# A nanobody against a Meiothermus RelE/ParE toxin

The binder covers a patch of β-strands, with adjoining loops and helical segments, where hydrophobic and charged side chains lie close together. This surface belongs to a type II toxin-antitoxin system RelE/ParE family toxin from Meiothermus. Every structure and outcome here is computed, and none rests on a binding measurement.

Target: MRIRIPPGVRQQIESAILSQPSADASHRLRRLLNRTFREIELFPESGRKHNRHREDMRVVLVGNYRLLYLVDVEADEVILVSFVFAGLPGDALD

Starting nanobody: DVQLQASGGGSVQAGGSLRLSCVASQNDVFKFAAGWYRQVPGSQRERVALIVAGFIVYAGSVEGRFTISRDNAKNSIYLQMNNLKPEDSAVYYCRAFASKDYWGQGTQVTVSS

Folding the sequences together gives this model.
């Protein structure tokens, strides 16, 4: 299943990488993201459900960040929704 | 429970325009993600347009011709369809990704040569 990264989420990812305390931390986050994207492409339903009644909404942790994504089975596509620091409430980011 | 009511379909000649509307029975149904899908009998339903967190995705075959919009105050989404082609003929369904996955009943679009 292909991953679509909207411009807003791309900006969130770029901002998160730029905010890392060192170049090494930035490179680590990029590697975790790339690994997570490969896992989502192969196993889109492997992320935790956002709530028990929405099979199409998933959350996964990438370092200290939450990646929220939408599984659109009708379009055979995963759409990234948000990428935010895990210390923030998930509902506040909707 | 939430109901989605699709309308605005009809018959039009190629090159014409139609505007589809979808009204939700409750507030905030279209707040997160909403879209339009279409189906020709015997085929799988395909995504035409999707609005998610303020960005929009179109099927390649409709990009530049169709425009999705959302009016949260009216609990509605729309699909403006311009320069219609016979291959756009289908039943069009609205969809909301809310507390659960909601679908409209569909509205028929028929484009004749």
């Amino acid at each position: 299943m292909r991953i679509r990264i909207p411009p807003g989420v791309r900006q969130q990812i770029e901002s998160a990488i730029l905010s890392q305390p060192s170049a090494d931390a930035s490179h680590r986050l990029r590697r975790l993201l790339n690994r997570t994207f490969r896992e989502i492409e192969l196993f889109p339903e492997s992320g935790r459900k956002h709530n028990r009644h929405r099979e199409d909404m998933r959350v996964v942790l990438v370092g200290n960040y939450r990646l929220l994504y939408l599984v659109d089975v009708e379009a055979d596509e995963v759409i990234l929704v948000s990428f935010v620091f895990a210390g923030l409430p998930g509902d506040a980011l909707d | 429970d939430v109901q989605l009511q699709a309308s605005g379909g009809g018959s039009v000649q190629a090159g014409g325009s139609l505007r589809l509307s979808c009204v939700a029975s409750q507030n905030d149904v279209f707040k997160f993600a909403a879209g339009w899908y279409r189906q020709v009998p015997g085929s799988q339903r395909e995504r035409v347009a999707l609005i998610v967190a303020g960005f929009i995705v179109y099927a390649g075959s409709v990009e530049g011709r169709f425009t999705i919009s959302r009016d949260n105050a009216k609990n509605s989404i729309y699909l403006q369809m311009n320069n219609l082609k016979p291959e756009d003929s289908a039943v069009y369904y609205c969809r909301a990704f809310a507390s659960k996955d909601y679908w409209g009943q569909g509205t028929q679009v028929t484009v004749s040569s």

Numbering runs sequentially along each chain, not by an antibody scheme. At the start, binder F32, F55 and F97 rest against target M57 and V81, P6, and D56 and L70, respectively. Binder R47 and R95 form salt bridges with target D72. Each candidate carries substitutions in the binder and is compared with the reference, the best design so far.

## The charged loop and the neighbouring strands

What happens when V52→P in CDR2 is combined with D101→F in CDR3?

Prediction: The candidate is far inferior by the score. Binder V52 only grazes target V81, and binder D101 lies near the like-charged target D56. With both replaced, no reliable pose emerges, so neither substitution can be singled out.

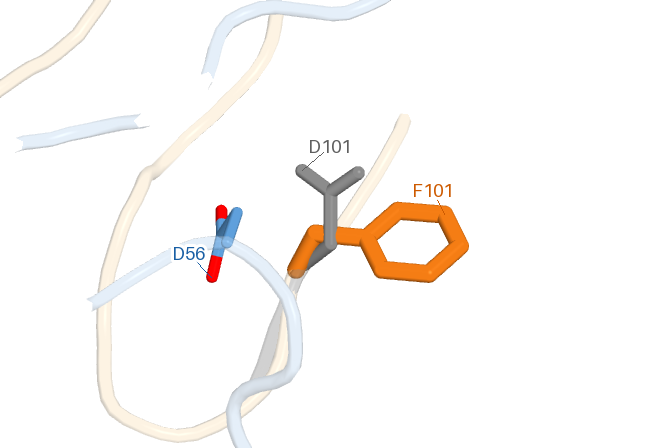
D101→F near target D56, with the candidate laid onto the earlier pose; old side chains are gray, new ones orange and target residues blue. Dashes in these pictures mark polar contacts in a single prediction; the discussion ignores those that don't recur across predictions.

How does V57→I in CDR2 fare?

Prediction: It is superior by the score and becomes the reference. Valine lies against target R4, while isoleucine also reaches I79. The extra carbon probably covers more of this hydrophobic strand residue.

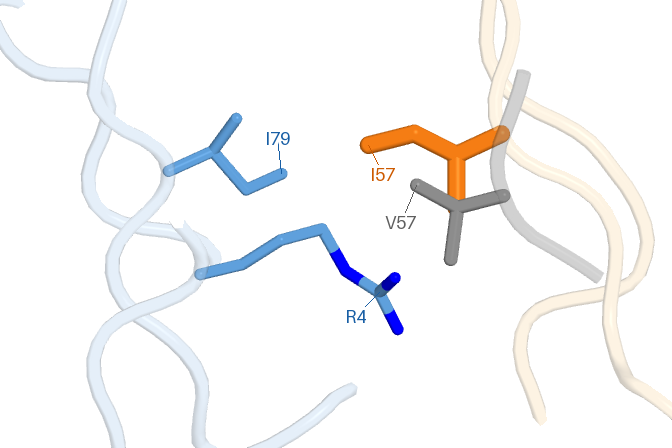
V57→I with target R4 and I79.

What does D101→S do in CDR3?

Prediction: Predicted affinity is much higher, and the serine is carried forward. The aspartate has no steady contact in the reference, whereas serine hydrogen-bonds to target D56. Binder S99 also gains a backbone hydrogen bond with target E55. Replacing a negative charge with a small donor plausibly lets CDR3 settle against this acidic loop.

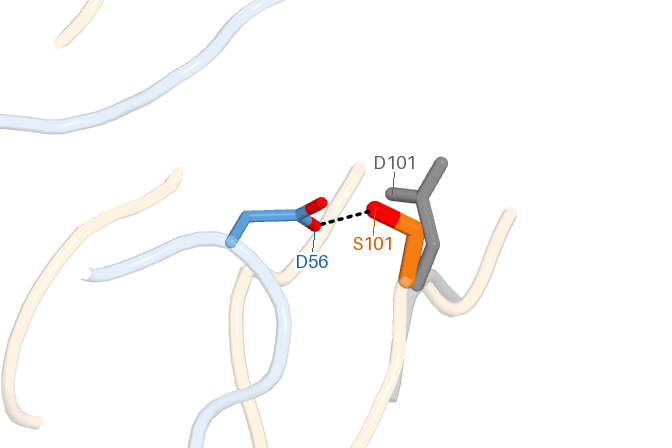
D101→S with target D56.

What about R95→H together with S99→D, both in CDR3?

Prediction: The pair is inferior by the score. Histidine loses the arginine's salt bridge to target D72. D99 keeps the backbone bond to target H53 but not the one to E55. Both substitutions make CDR3 more negative beside an acidic surface, and either could be responsible.

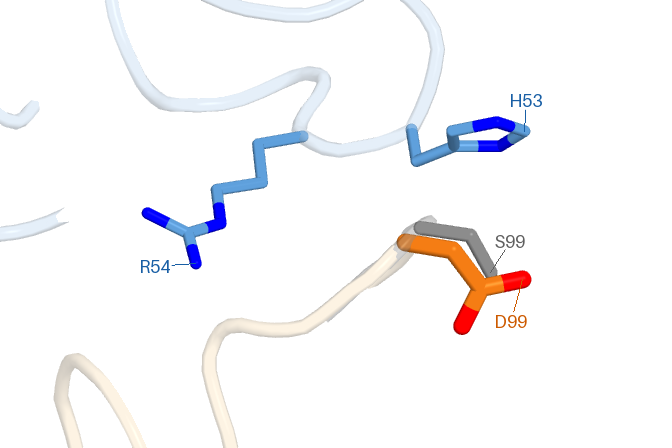
S99→D with target H53 and R54.

## CDR1 and the start of CDR2

How does the design respond to F32→Y in CDR1?

Prediction: Its predicted affinity is lower. In the current reference, F32 sits against target R54 and L93. Tyrosine keeps only R54, and the bond from binder S99 to target E55 disappears. The added hydroxyl may shift the ring away from the leucine.

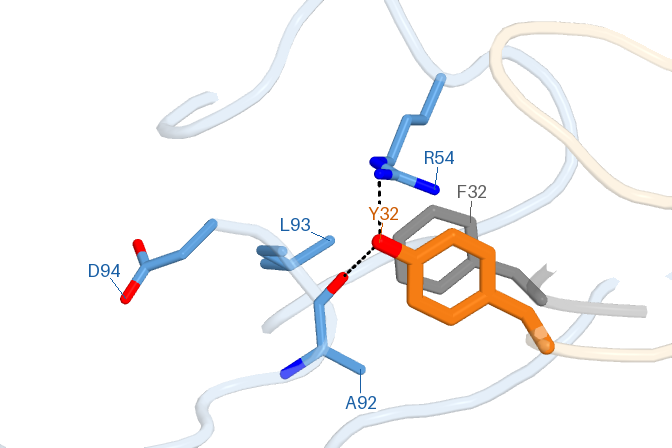
F32→Y with target R54, A92, L93 and D94.

And L50→Y in CDR2?

Prediction: By the score, this is far inferior. Leucine only brushes target L70 and I79, yet with tyrosine the complex cannot be modelled with confidence. A light contact need not mean spare room, and the ring may be too bulky here.

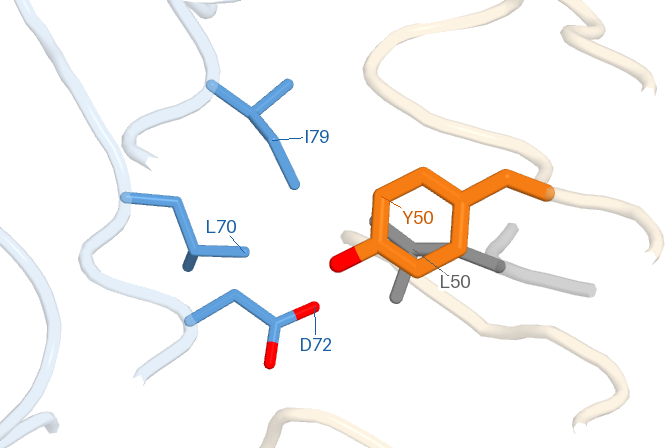
L50→Y with target L70, D72 and I79.

## CDR3 and the surrounding loops

What follows from S101→L in CDR3?

Prediction: Predicted affinity is lower. Leucine touches target D56 but cannot hydrogen-bond to it through its side chain. Binder S99 also loses its bond to target E55, and a new contact between binder F97 and target D72 apparently does not compensate.

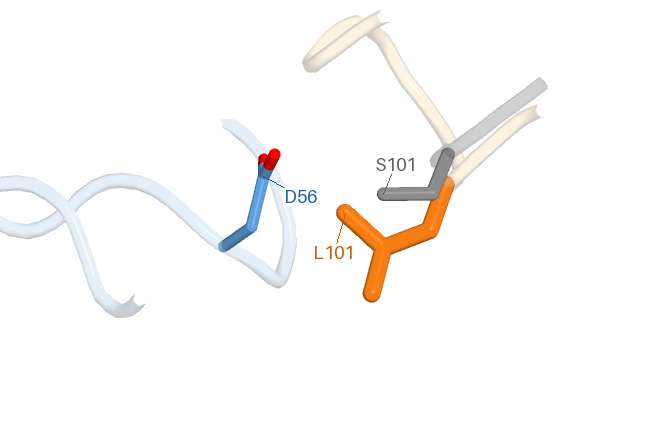
S101→L with target D56.

Where does F97→E in CDR3 leave the design?

Prediction: It ends up far inferior by the score. The phenyl ring lies against target D56 and L70. Glutamate still touches L70 but brings a negative charge close to D56, where repulsion is likely. CDR2's contacts also rearrange, with binder V52 and F55 leaving target V81.

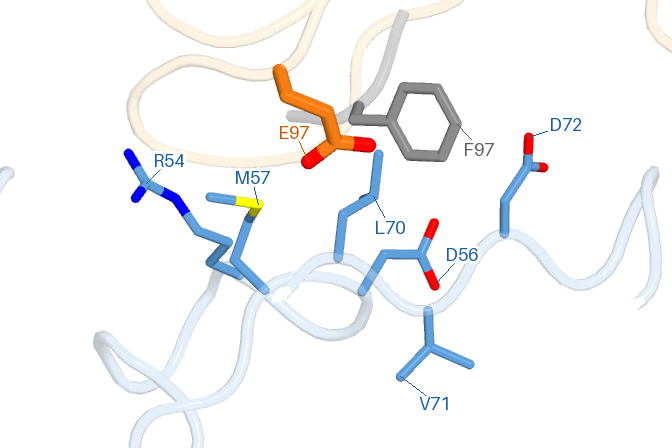
F97→E with target R54, D56, M57, L70, V71 and D72.

What is the effect of A98→G in CDR3?

Prediction: The candidate is inferior by the score. Alanine makes only glancing contact with target H53, R54 and E55. Glycine forms a backbone bond to E55, but binder S99 loses its own. The bond merely moves, and glycine's flexibility may make the loop costlier to order.

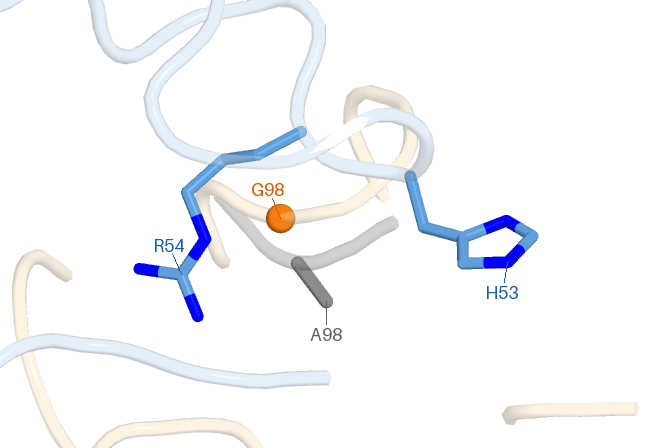
A98→G with target H53 and R54.

How does F97→W compare with the reference?

Prediction: Tryptophan gives lower predicted affinity. It preserves the contacts with target D56 and L70 and adds D72, so no lost contact explains the result. The larger ring may fit less comfortably between the aspartates.

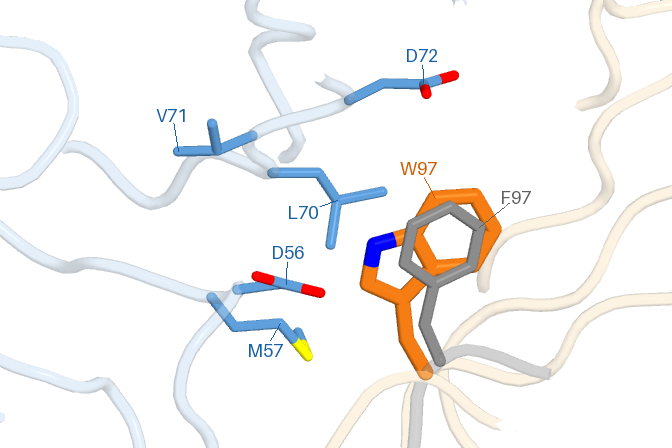
F97→W with target D56, M57, L70, V71 and D72.

What comes of S101→T?

Prediction: Threonine is inferior by the score. It retains the hydrogen bond to target D56, but binder S99 loses its backbone bond to target E55. The extra methyl group may nudge CDR3 out of alignment.

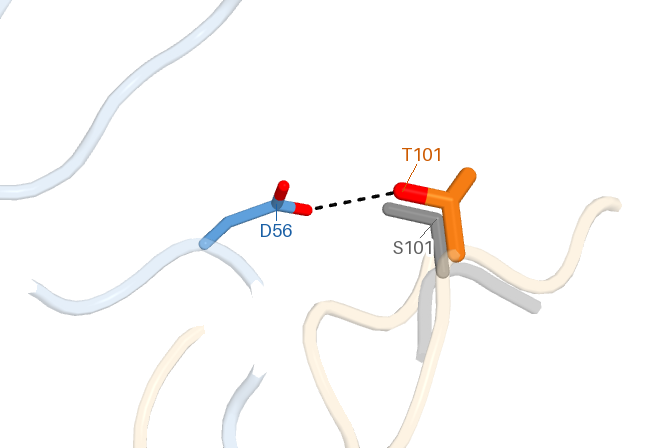
S101→T with target D56.

What does F32→V do in CDR1?

Prediction: Predicted affinity is lower. Valine keeps target R54 and trades L93 for M57. It is still hydrophobic, but probably fills this space less well than the phenyl ring.

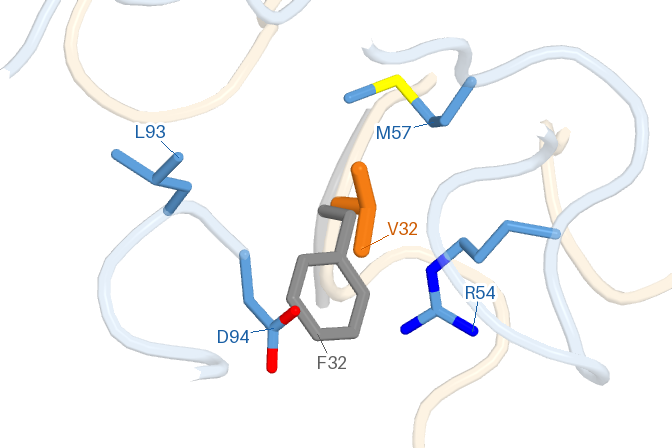
F32→V with target R54, M57, L93 and D94.

And F97→Q in CDR3?

Prediction: Here predicted affinity is much lower. Glutamine touches target L70 and hydrogen-bonds to D56, while binder S101 loses its bond to D56 and binder V52 leaves target V81. Since glutamine is neutral, repulsion is unlikely to be the whole story for the earlier glutamate. Both lack the ring.

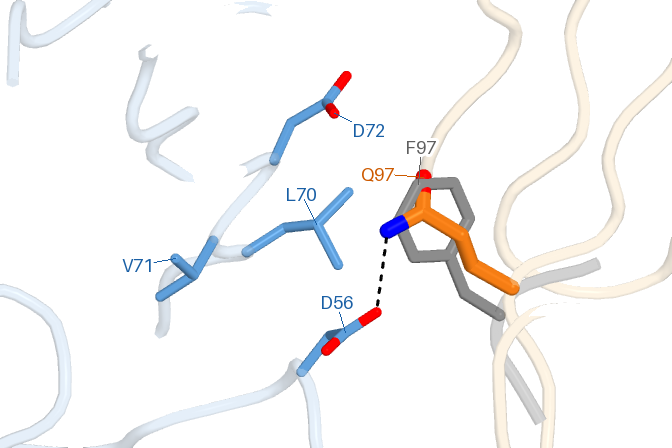
F97→Q with target D56, L70, V71 and D72.

How do F32→P in CDR1 and K100→V in CDR3 fare together?

Prediction: They are inferior by the score. Proline keeps target R54 but loses L93, and valine gives up the lysine's faint contact with target E55. Elsewhere, binder Y37 no longer rests on target D72, nor binder V52 and F55 on V81. The loss cannot be assigned to either substitution alone.

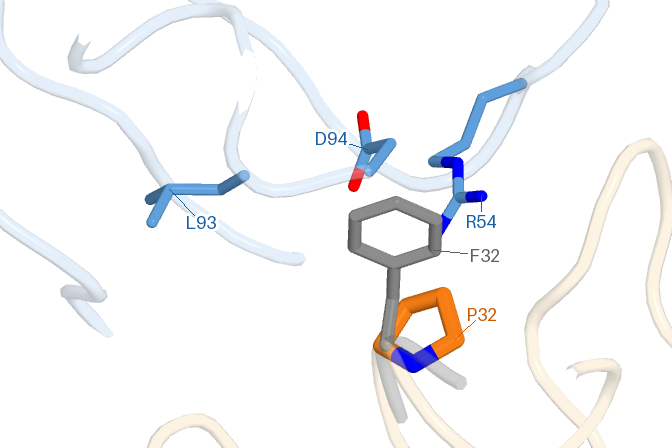
F32→P with target R54, L93 and D94.

What if V52→D in CDR2 accompanies S101→T?

Prediction: The combination is far inferior by the score. Valine sits against target V81, which aspartate scarcely reaches. T101 bonds to target E55 and D56, while binder S99 again loses E55. Threonine alone costs less, suggesting that a charge beside the hydrophobic strand adds to the penalty.

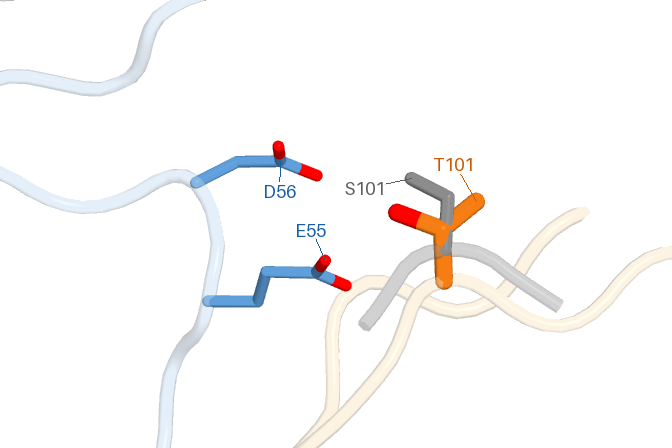
S101→T with target E55 and D56.

What is the outcome of F97→L?

Prediction: Leucine gives much lower predicted affinity. It holds target L70 but loses D56. CDR2 also loses contacts with target V81, and binder S99 its bond to E55. Hydrophobicity alone seems insufficient here: of the replacements tried, only the aromatic tryptophan avoids a large drop.

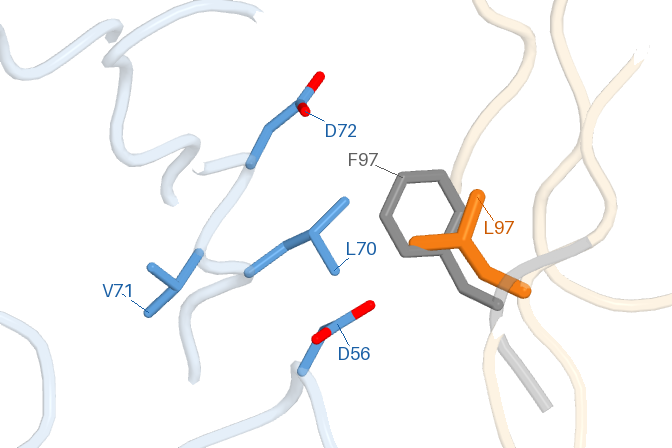
F97→L with target D56, L70, V71 and D72.

## The tip of CDR2 and the length of CDR3

What happens with G54→E and F55→Y, neighbours in CDR2?

Prediction: The pair is superior by the score, and both enter the reference. F55 lies against target P6, I79 and V81. Tyrosine instead covers P6, G8 and V9 and hydrogen-bonds to the V9 backbone, while binder V52 moves from target V81 to L70. Position 54 has no steady contact before or after. The new bond is a plausible cause, but neither substitution is tested alone.

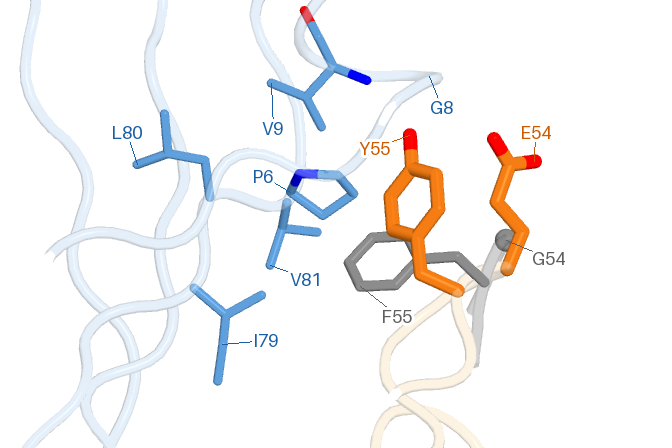
F55→Y and G54→E with target P6, G8, V9, I79, L80 and V81.

How does A98→G fare in this new reference?

Prediction: It is again inferior by the score. A98 now has a backbone hydrogen bond to target H53. With glycine, position 98 bonds to E55 instead, binder S99 switches from E55 to H53, and binder K100 loses contact with E55. In both settings, alanine seems to keep the loop in a more favorable register.

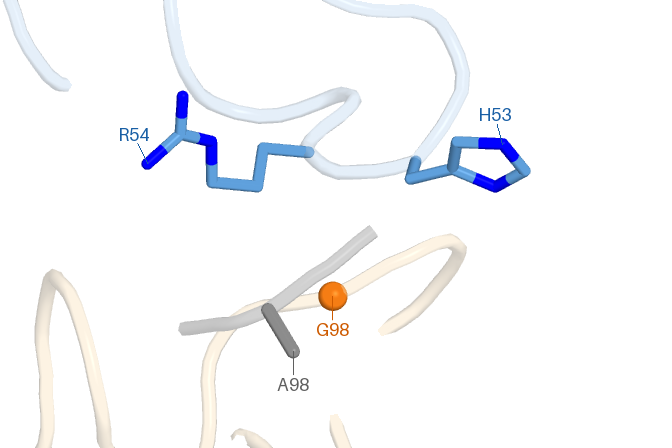
A98→G with target H53 and R54.

What about R95→I with S101→G, both in CDR3?

Prediction: Predicted affinity is much lower. In the reference, R95 forms salt bridges with target D56 and D72, and S101 hydrogen-bonds to E55 and D56. Neither new side chain can pair with an acid, and no dependable pose is found. Their separate effects remain unknown.

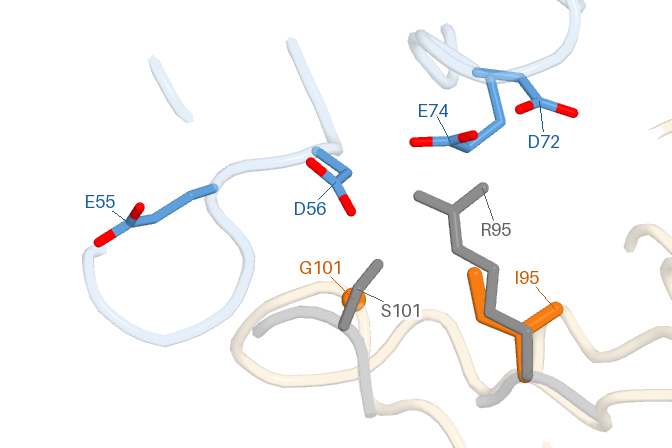
S101→G and R95→I with target E55, D56, D72 and E74.

## The complete interface

The best design carries G54→E, F55→Y, V57→I and D101→S. It is far superior to the start by the score, and its interface is modelled with confidence.

Final nanobody: DVQLQASGGGSVQAGGSLRLSCVASQNDVFKFAAGWYRQVPGSQRERVALIVAEYIIYAGSVEGRFTISRDNAKNSIYLQMNNLKPEDSAVYYCRAFASKSYWGQGTQVTVSS

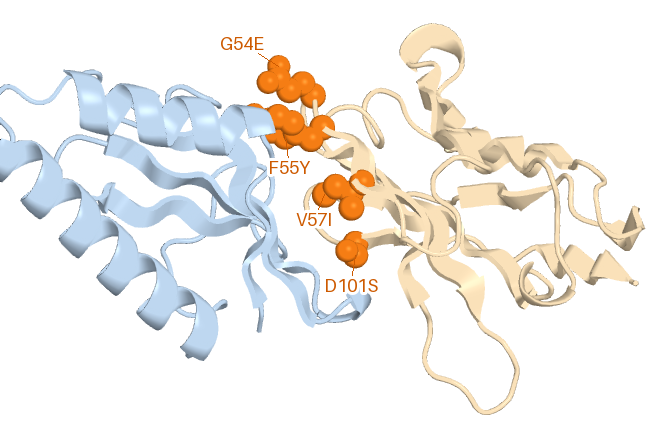
The final complex, with the target pale blue, the binder pale orange and side chains that differ from the start as orange spheres.

What does this target want from a binder? Along its acidic E55, D56 and D72, the predictions favor positive charge and compact hydrogen-bond donors: arginine at binder position 95 and serine at 101, with A98 and S99 bonding to the target's loop through their backbones. Phenylalanine is preferred over every alternative tried at 97, against target D56 and L70, and at 32, which ends up against H53, M57 and V81.

Over target L70 and I79, the predictions favor moderately sized hydrophobic side chains, as in binder L50, V52 and I57. Tyrosine at 55, tested only alongside E54, supplies a ring and a hydroxyl for target P6, G8 and V9. Framework residues Y37, R47 and W103 complete the interface around target D72, E74 and E77, though no candidate varies them.

The predictions argue against negative charge facing target D56, a bulky ring at binder position 50, glycine at 98, leucine or threonine at 101 and, less directly, charge at 52. They also disfavor buying a new contact at the expense of the backbone bonds along CDR3.